# A nanobody against a RelE/ParE toxin: a study in molecular recognition

The target is a type II toxin-antitoxin system RelE/ParE family toxin from Caulobacter.

Target sequence: MRARLVDLTPEAELDLYRLYDWLFERSPKAATRLVDTFERVFENLATASDRGRDLGEGLRELIVPFGERSYVVRYETTASQVLVARVWHGLEQR

Starting design, a nanobody numbered sequentially along its chain: EVQLVESGGGVVQPGGSLRLSCVASRINIRYNFFAWYRQTPGNQRDWLATINPDGKTSYADSVKGRFTVSRDNAKNTVYLQMNSLRPEDTALYYCRDLVPFYWGQGTLVTVSS

Folding the sequences together gives this model.
């Protein structure tokens, strides 16, 4: 199985900072776990990019459980790359 | 490629102090969250401290009051000041850019009597 390079768009990086910062203000420990969780999810996408729900045109969404909550990762795939486009809290309108 | 290089580890007696440095290249640390972790053999990396872009810090209970995270944006460097060191602080210490997920190679701290 060949691994794809996994990168984040500037928008996805800002999304992660916003989600982390919000959680950090409430629980720094939970915010740290959030970052650890996303690191593992993105590493997994390098070899399992078809996990997410197919939205067409190479675009997919993956639900990431986190305690009683969830997050949504929207990403694109090509033959050699996974590009994380956006990240939202599961209750956000997108 | 982004690189994070830790230094300042060494051998110190209980009650002593060390200052670790993490020099970043190919990123501007001004906009990023940085954290220090440590790891003992056979265990997962444990979070110790975080510093936000606005300078806000947070610490794990095991090190609060003894360790201080800081940064110097002009030197593109993050620091961990470790005081009142104990034998249980013996570990490999890592700095980490929280987004996007970069890790240093680690610097060894040994606290021995």
């Amino acid at each position: 199985m060949r691994a794809r390079l996994v990168d984040l768009t500037p928008e996805a990086e800002l999304d992660l900072y916003r989600l982390y910062d919000w959680l950090f203000e409430r629980s720094p420990k939970a915010a740290t776990r959030l970052v650890d969780t996303f690191e593992r999810v993105f590493e997994n996408l390098a070899t399992a990019s078809d996990r997410g729900r197919d939205l067409g045109e190479g675009l997919r969404e993956l639900i990431v459980p986190f305690g009683e909550r969830s997050y949504v990762v929207r990403y694109e795939t090509t033959a050699s790359q996974v590009l994380v486009a956006r990240v939202w809290h599961g209750l956000e309108q997108r | 490629e982004v690189q994070l290089v830790e230094s300042g580890g060494g051998v110190v007696q209980p009650g002593g102090s060390l200052r670790l440095s993490c020099v970043a290249s190919r990123i501007n640390i001004r906009y990023n969250f940085f954290a220090w972790y440590r790891q003992t053999p056979g265990n997962q990396r444990d979070w110790l401290a975080t510093i936000n872009p606005d300078g806000k810090t947070s610490y794990a209970d095991s090190v609060k009051g003894r360790f201080t995270v800081s940064r110097d944006n002009a030197k593109n460097t993050v620091y961990l000041q470790m005081n009142s060191l104990r034998p249980e602080d013996t570990a490999l210490y890592y700095c980490r850019d929280l987004v996007p997920f970069y890790w240093g190679q680690g610097t060894l701290v040994t606290v021995s009597s």

The structures and binding effects described here were all computed, not measured in an experiment.

## R96S

The starting design served as the first template. Its R96, in CDR3, formed salt bridges with the target's D36 and E39, and the substitution put a short, neutral serine there. The mutant was expected to hurt binding, so the template stayed as it was. S96 could not be placed with confidence against the target. Serine carries no charge to pair with the two acids, which probably explains the loss.

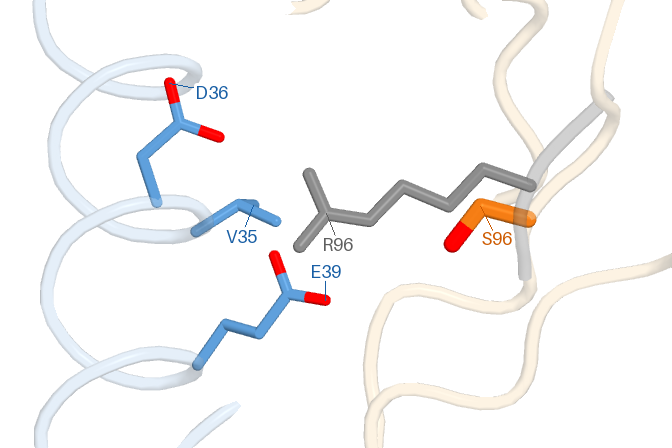
Close-up of R96S, with the old side chain in gray, the new one in orange and the target's V35, D36 and E39 in blue. Each close-up shows one of several predicted models, with close polar atoms joined by dashes; the discussion ignores those that don't recur across predictions.

## S58E + V99M

In CDR2, the template's S58 packed on the target's F24 and P28. In CDR3, V99 packed on E13, L16 and Y17 and hydrogen-bonded to Y17 through its backbone. This double mutant was predicted to bind about as well as the template, which was kept. E58 held the contacts of S58, while M99 still packed on L16 and Y17 but lost E13 and the backbone hydrogen bond. The binder's N52 also came away from F24. With two substitutions made together, their separate effects cannot be told apart.

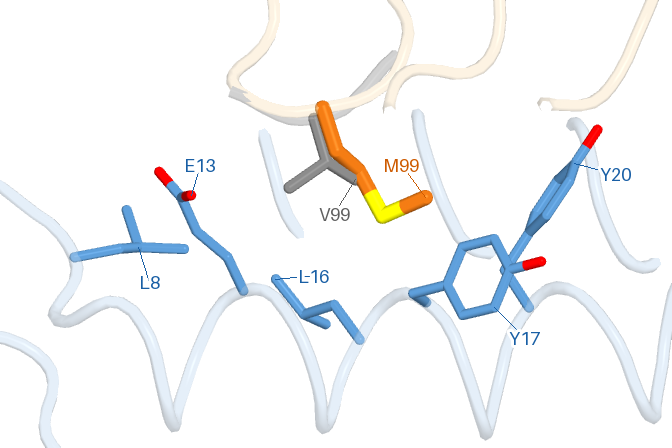
Close-up of V99M, with the target's L8, E13, L16, Y17 and Y20.

## N32S

N32, in CDR1, hydrogen-bonded to the target's Y17. Serine is smaller but still polar. No real change in binding was expected, and the template was retained. S32 also hydrogen-bonded to Y17, so the shorter polar side chain probably served much as asparagine had.

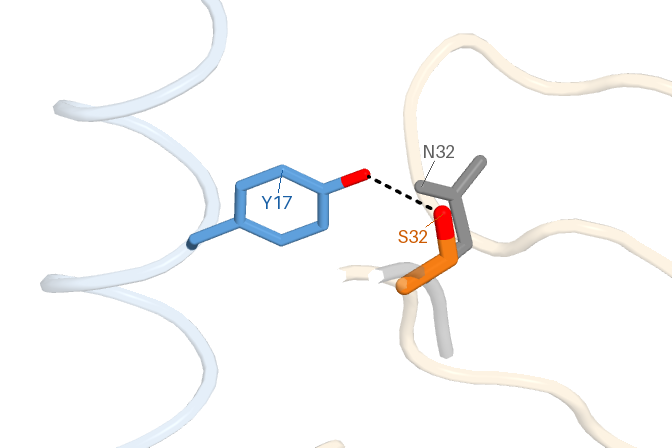
Close-up of N32S, with the target's Y17.

## N32D

Here the same N32, with its hydrogen bond to the target's Y17, was exchanged for aspartate, which is similar in size but negatively charged. The modelled effect was again neutral, and the template did not change. D32 kept the hydrogen bond, and the binder's V99 gained packing on Y20. The added charge appears to have mattered little here, perhaps because the polar contact survived.

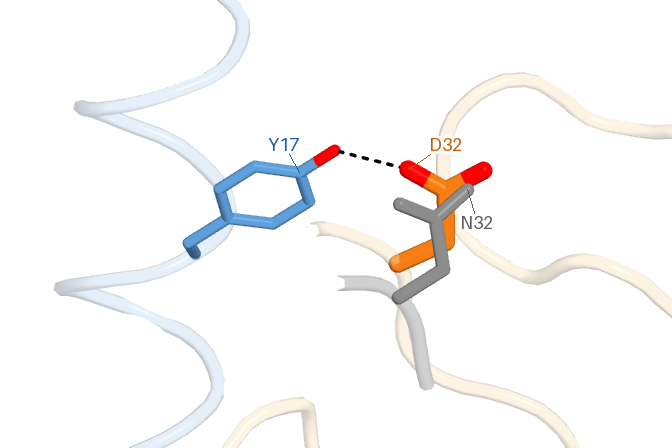
Close-up of N32D, with the target's Y17.

## S58G

S58 packed on the target's F24 and P28, and glycine removed its side chain altogether. This mutant was expected to help binding by a large margin, and it became the new template. G58 itself made only slight contact with F24 and P28. Elsewhere, the binder's W47 gained packing on K29 and T50 a hydrogen bond to T32, but L98 lost Y20 and D54 now lay near the like-charged D21. Less bulk at position 58 may have let its neighbors settle closer, though these mixed changes do not fully explain so large a gain.

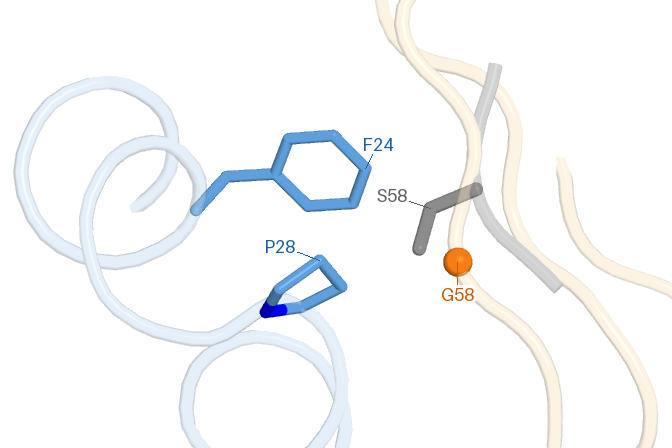
Close-up of S58G, with the target's F24 and P28.

## P53S

In the new template, P53 of CDR2 had no steady contact with the target. Serine replaced this rigid residue with a small polar one. Binding was predicted to stay about level, so the template remained in place. S53 made no steady contact either. Around it, L98 regained packing on the target's Y20 and D54 no longer sat near D21, but F33 lost F24 and T50 lost its hydrogen bond to T32. These gains and losses may roughly have offset one another.

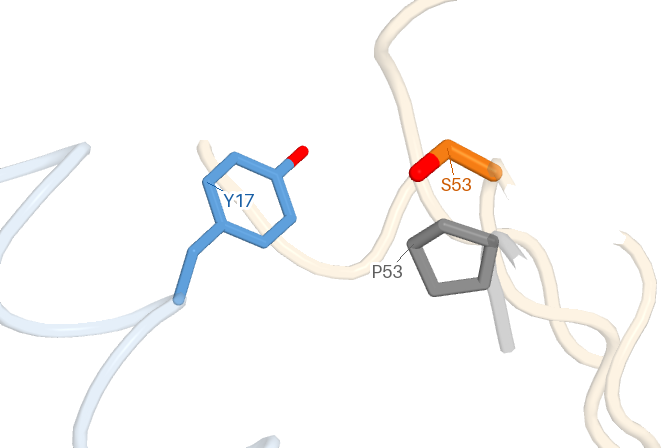
Close-up of P53S, with the target's Y17.

## Y31Q + V99M

The template's Y31, in CDR1, only grazed the target's Y17, whereas V99 packed on E13, L16, Y17 and Y20. Glutamine and methionine took their places. The double mutant was expected neither to help nor to hurt noticeably, and the template was carried on. Q31 had no steady contact. M99 gave up E13 but reached V35, while keeping L16, Y17 and Y20. N52 gained a hydrogen bond to Y20 and L98 packed on that residue, F33 lost F24, and D54 moved away from D21. The pair does not show what either substitution did alone.

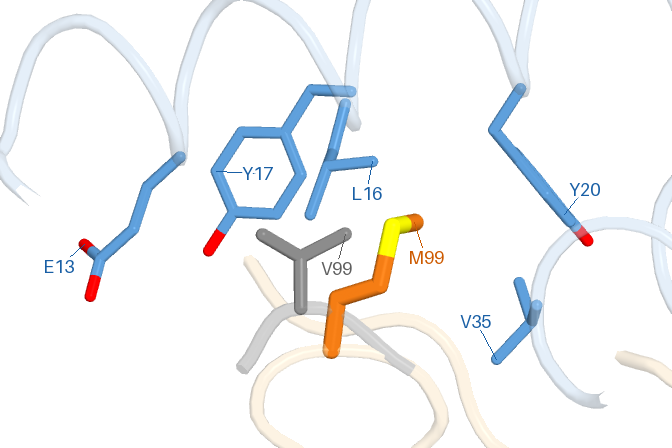
Close-up of V99M, with the target's E13, L16, Y17, Y20 and V35.

## Y31N

Y31, with its marginal touch on the target's Y17, was next replaced alone by asparagine, which is smaller and not aromatic. Predicted binding was essentially unchanged, and so was the template. N31 touched Y17 just as lightly. The tyrosine had little contact to lose in this template, which probably accounts for the neutral result.

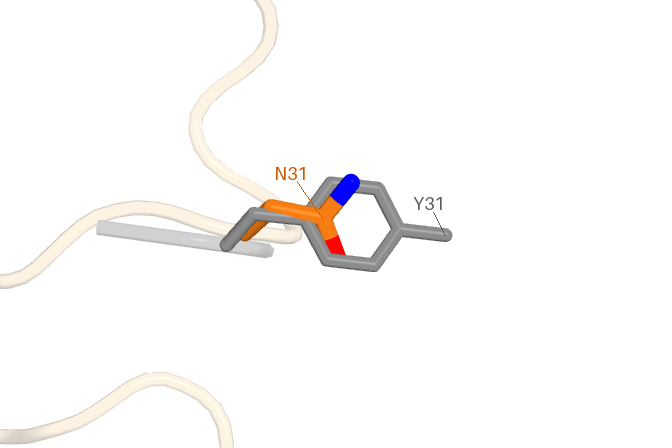
Close-up of Y31N, where no target residue was close enough to be drawn.

## Y31I

This substitution put a greasy, branched isoleucine in place of the same lightly engaged Y31. Once more the computed effect was close to nil, leaving the template in force. I31 made no steady contact, although the neighboring R30 of the binder formed a salt bridge with the target's E13. That new pairing brought no clear predicted benefit, and the contacts do not show why.

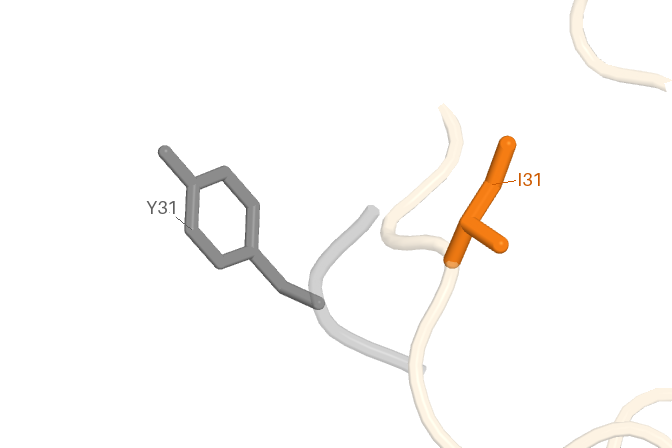
Close-up of Y31I, with the old binder laid onto the new pose and no target residue close enough to be drawn.

## P100R

P100, in CDR3, barely met the target's E13. Arginine brought a long, positively charged side chain to the position. The mutant was expected to help, and it replaced the template. R100 packed on E13 and formed a salt bridge with it, while N52 gained a hydrogen bond to D21. Against this, Y37 lost its hydrogen bond to D36, T50 its hydrogen bond to T32, and V99 its packing on L16. The attraction between opposite charges at E13 is a likely source of the benefit.

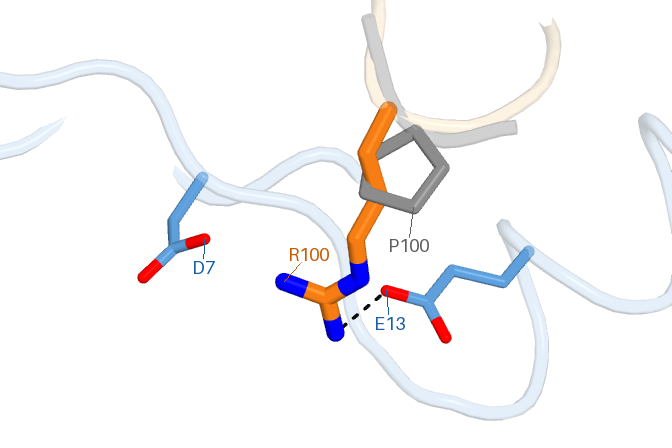
Close-up of P100R, with the target's D7 and E13.

## K56F + F101A

In this template, K56 of CDR2 formed a salt bridge with the target's E25, and F101 of CDR3 packed on L16, V35, F38, E39 and F42. The mutant exchanged the lysine for an uncharged aromatic residue and the phenylalanine for a very small one. It was predicted to hurt binding severely, so the template was not replaced. F56 only brushed F24, and A101 only brushed E39. New hydrogen bonds from Y37 to D36 and from T50 to T32, and a salt bridge from R100 to D7, did not make up the difference. A charge pair and a broad hydrophobic contact were lost together, so the harm cannot be divided between them.

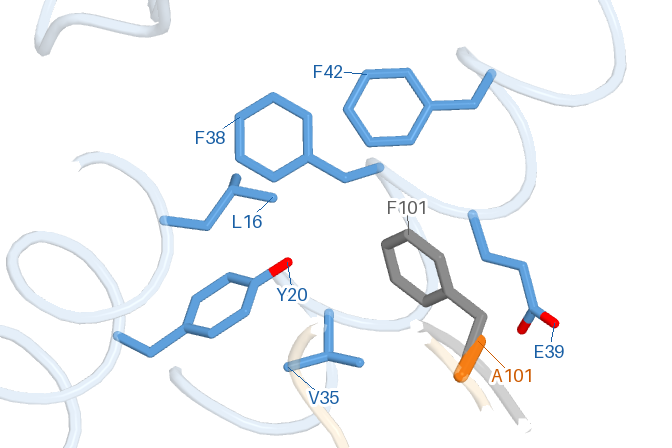
Close-up of F101A, with the target's L16, Y20, V35, F38, E39 and F42.

## F33V

F33, in CDR1, packed on the target's Y17, Y20, D21 and F24. Valine is also hydrophobic, but smaller and not aromatic. Little or no effect on binding was expected, and the template stood. V33 kept Y17 and Y20 but lost D21 and F24. Y37 gained a hydrogen bond to D36. N52 exchanged its hydrogen bond to D21 for one to Y20, on which it also packed, while V99 lost E13 and Y20. The hydrophobic contact that remained, along with the new contacts nearby, may have offset the losses.

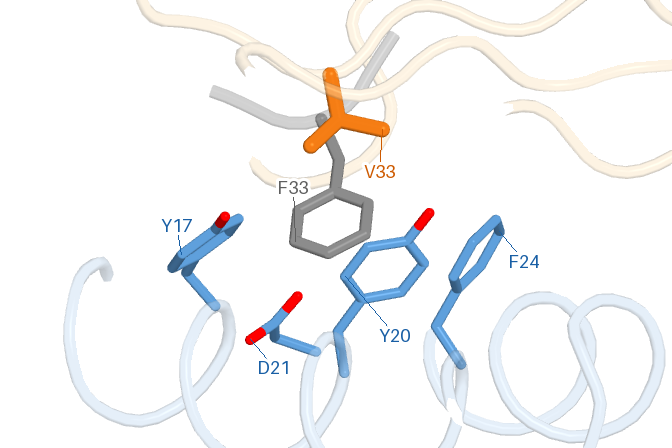
Close-up of F33V, with the target's Y17, Y20, D21 and F24.

## P53S + V99I

By now the template's P53 packed on the target's Y17, and V99 packed on E13 and Y20. Serine and isoleucine were introduced together. The double mutant was expected to help, and it became the template. S53 still packed on Y17, while I99 touched L16 and Y17 as well as E13 and Y20. The binder's Y31 now packed on L14 and Y17. Isoleucine's extra bulk probably helped it fill this surface, but V99I was never tried alone. P53S had been neutral alone in an earlier template, so the credit remains unassigned.

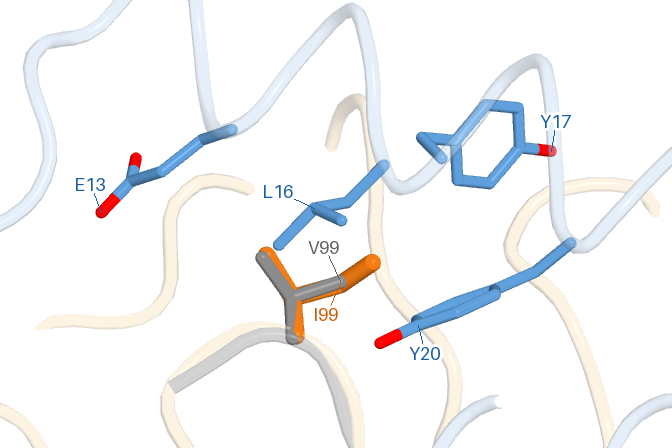
Close-up of V99I, with the target's E13, L16, Y17 and Y20.

## R96D + F101V

R96 held salt bridges with the target's D36 and E39, and F101 packed on V35, F38, E39 and F42. The substitutions reversed the charge at the first position and shortened the hydrophobic side chain at the second. Binding was predicted to suffer badly, and the template was kept. Neither D96 nor V101 had a steady contact. Y31 lost L14 and Y17, and W47 lost K29, although N32 hydrogen-bonded to and packed on Y17 and D61 formed a salt bridge with K29. An acid cannot replace arginine's pairing with D36 and E39, but the share owed to each substitution is unknown.

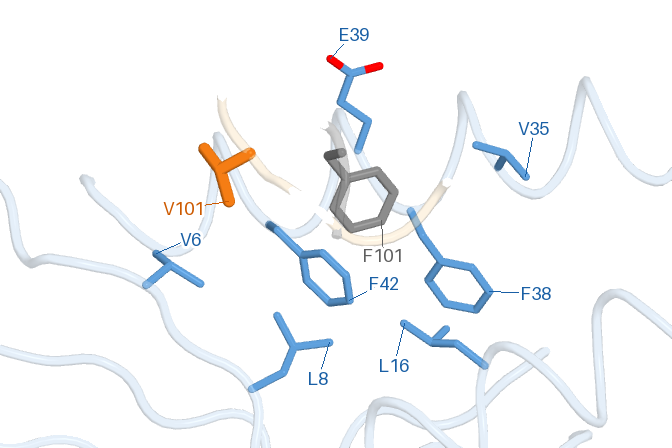
Close-up of F101V, with the target's V6, L8, L16, V35, F38, E39 and F42.

## R96N + F101E

The same two template residues, with the same salt bridges and packing, were changed to neutral asparagine and negatively charged glutamate. This mutant too was expected to hurt binding greatly, and the template was unchanged. The modelled pose shifted. N96 had no steady contact, and E101 lay near the like-charged E39. Y31 lost L14 and Y17, and S53 lost Y17. R100 gained a salt bridge with D7 and a hydrogen bond to the backbone of L8. Losing a positive charge and adding a negative one beside target acids probably both counted, in proportions that cannot be separated.

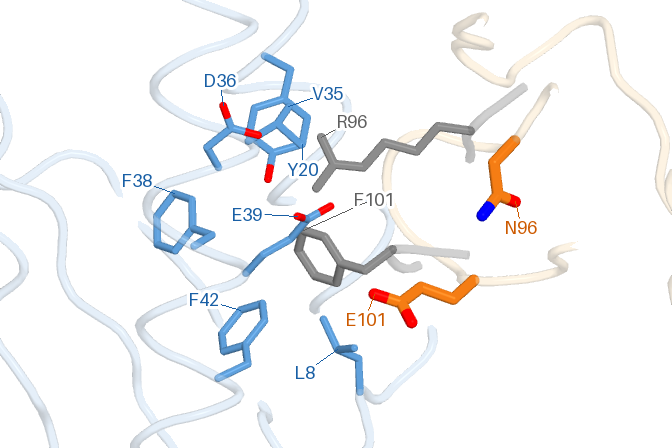
Close-up of F101E and R96N, with the target's L8, Y20, V35, D36, F38, E39 and F42.

## F33D + F101Y

F33 packed on the target's Y17, Y20, D21 and F24, and F101 on V35, F38, E39 and F42. Aspartate put a negative charge in the first position, while tyrosine kept an aromatic ring in the second and added a hydroxyl group. The pair was predicted to be strongly harmful, and the template stayed. D33 came near the like-charged D21. Y101 kept V35, E39 and F42 but not F38. Y37 gained packing and a hydrogen bond at D36, and N52 exchanged its hydrogen bond to D21 for one to Y20, but Y31 lost L14 and Y17. Repulsion at D21 is a plausible contributor, though neither change was isolated.

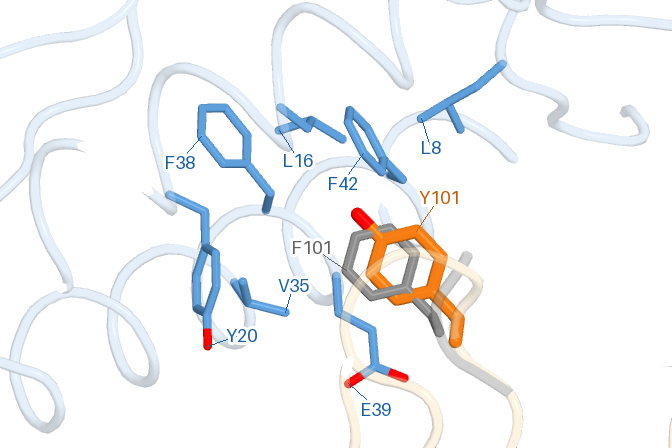
Close-up of F101Y, with the target's L8, L16, Y20, V35, F38, E39 and F42.

## The final design

The best design overall was the P53S + V99I mutant, which also carried S58G and P100R. It was predicted to bind far better than the starting design, with a confidently modelled interface.

Final design: EVQLVESGGGVVQPGGSLRLSCVASRINIRYNFFAWYRQTPGNQRDWLATINSDGKTGYADSVKGRFTVSRDNAKNTVYLQMNSLRPEDTALYYCRDLIRFYWGQGTLVTVSS

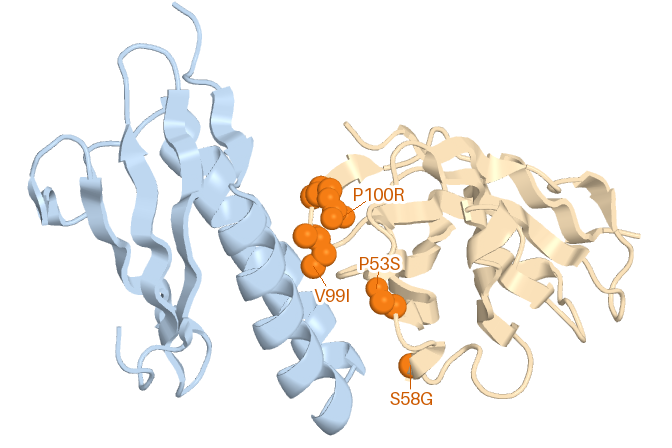
The whole final complex, with the target in pale blue, the binder in pale orange and the side chains that differ from the start as orange spheres.

## What this target wants from a binder

The predictions favor a binder that matches both the greasy and the acidic parts of this largely helical surface. At position 96 they favor arginine, which pairs with the target's D36 and E39. Serine alone was expected to hurt, and both mutants with aspartate or asparagine there fared much worse, though each also changed F101.

Position 101 appears to want phenylalanine, packed on V35, F38, E39 and F42. Alanine, valine, glutamate and tyrosine all appeared in strongly harmful mutants, but always with a second substitution, so its own importance is likely rather than proven. Position 100 favors arginine, facing E13. At 56, lysine pairs with E25, and its only replacement was tested alongside F101A.

Position 33 seems to need a hydrophobic side chain against Y17 and Y20: valine was tolerated, while aspartate appeared in a harmful pair. At 99, isoleucine is favored with some doubt, since it was tested only with P53S, and methionine was neutral in two pairs. Position 58 favors glycine, with no side chain at all.

Positions 31 and 32 looked tolerant, but Y31 was tested before it packed on L14 and Y17, so that freedom may not extend to the final design. Above all, the predictions advise against placing negative charge near D21, D36 or E39, and against giving up the arginine at 96.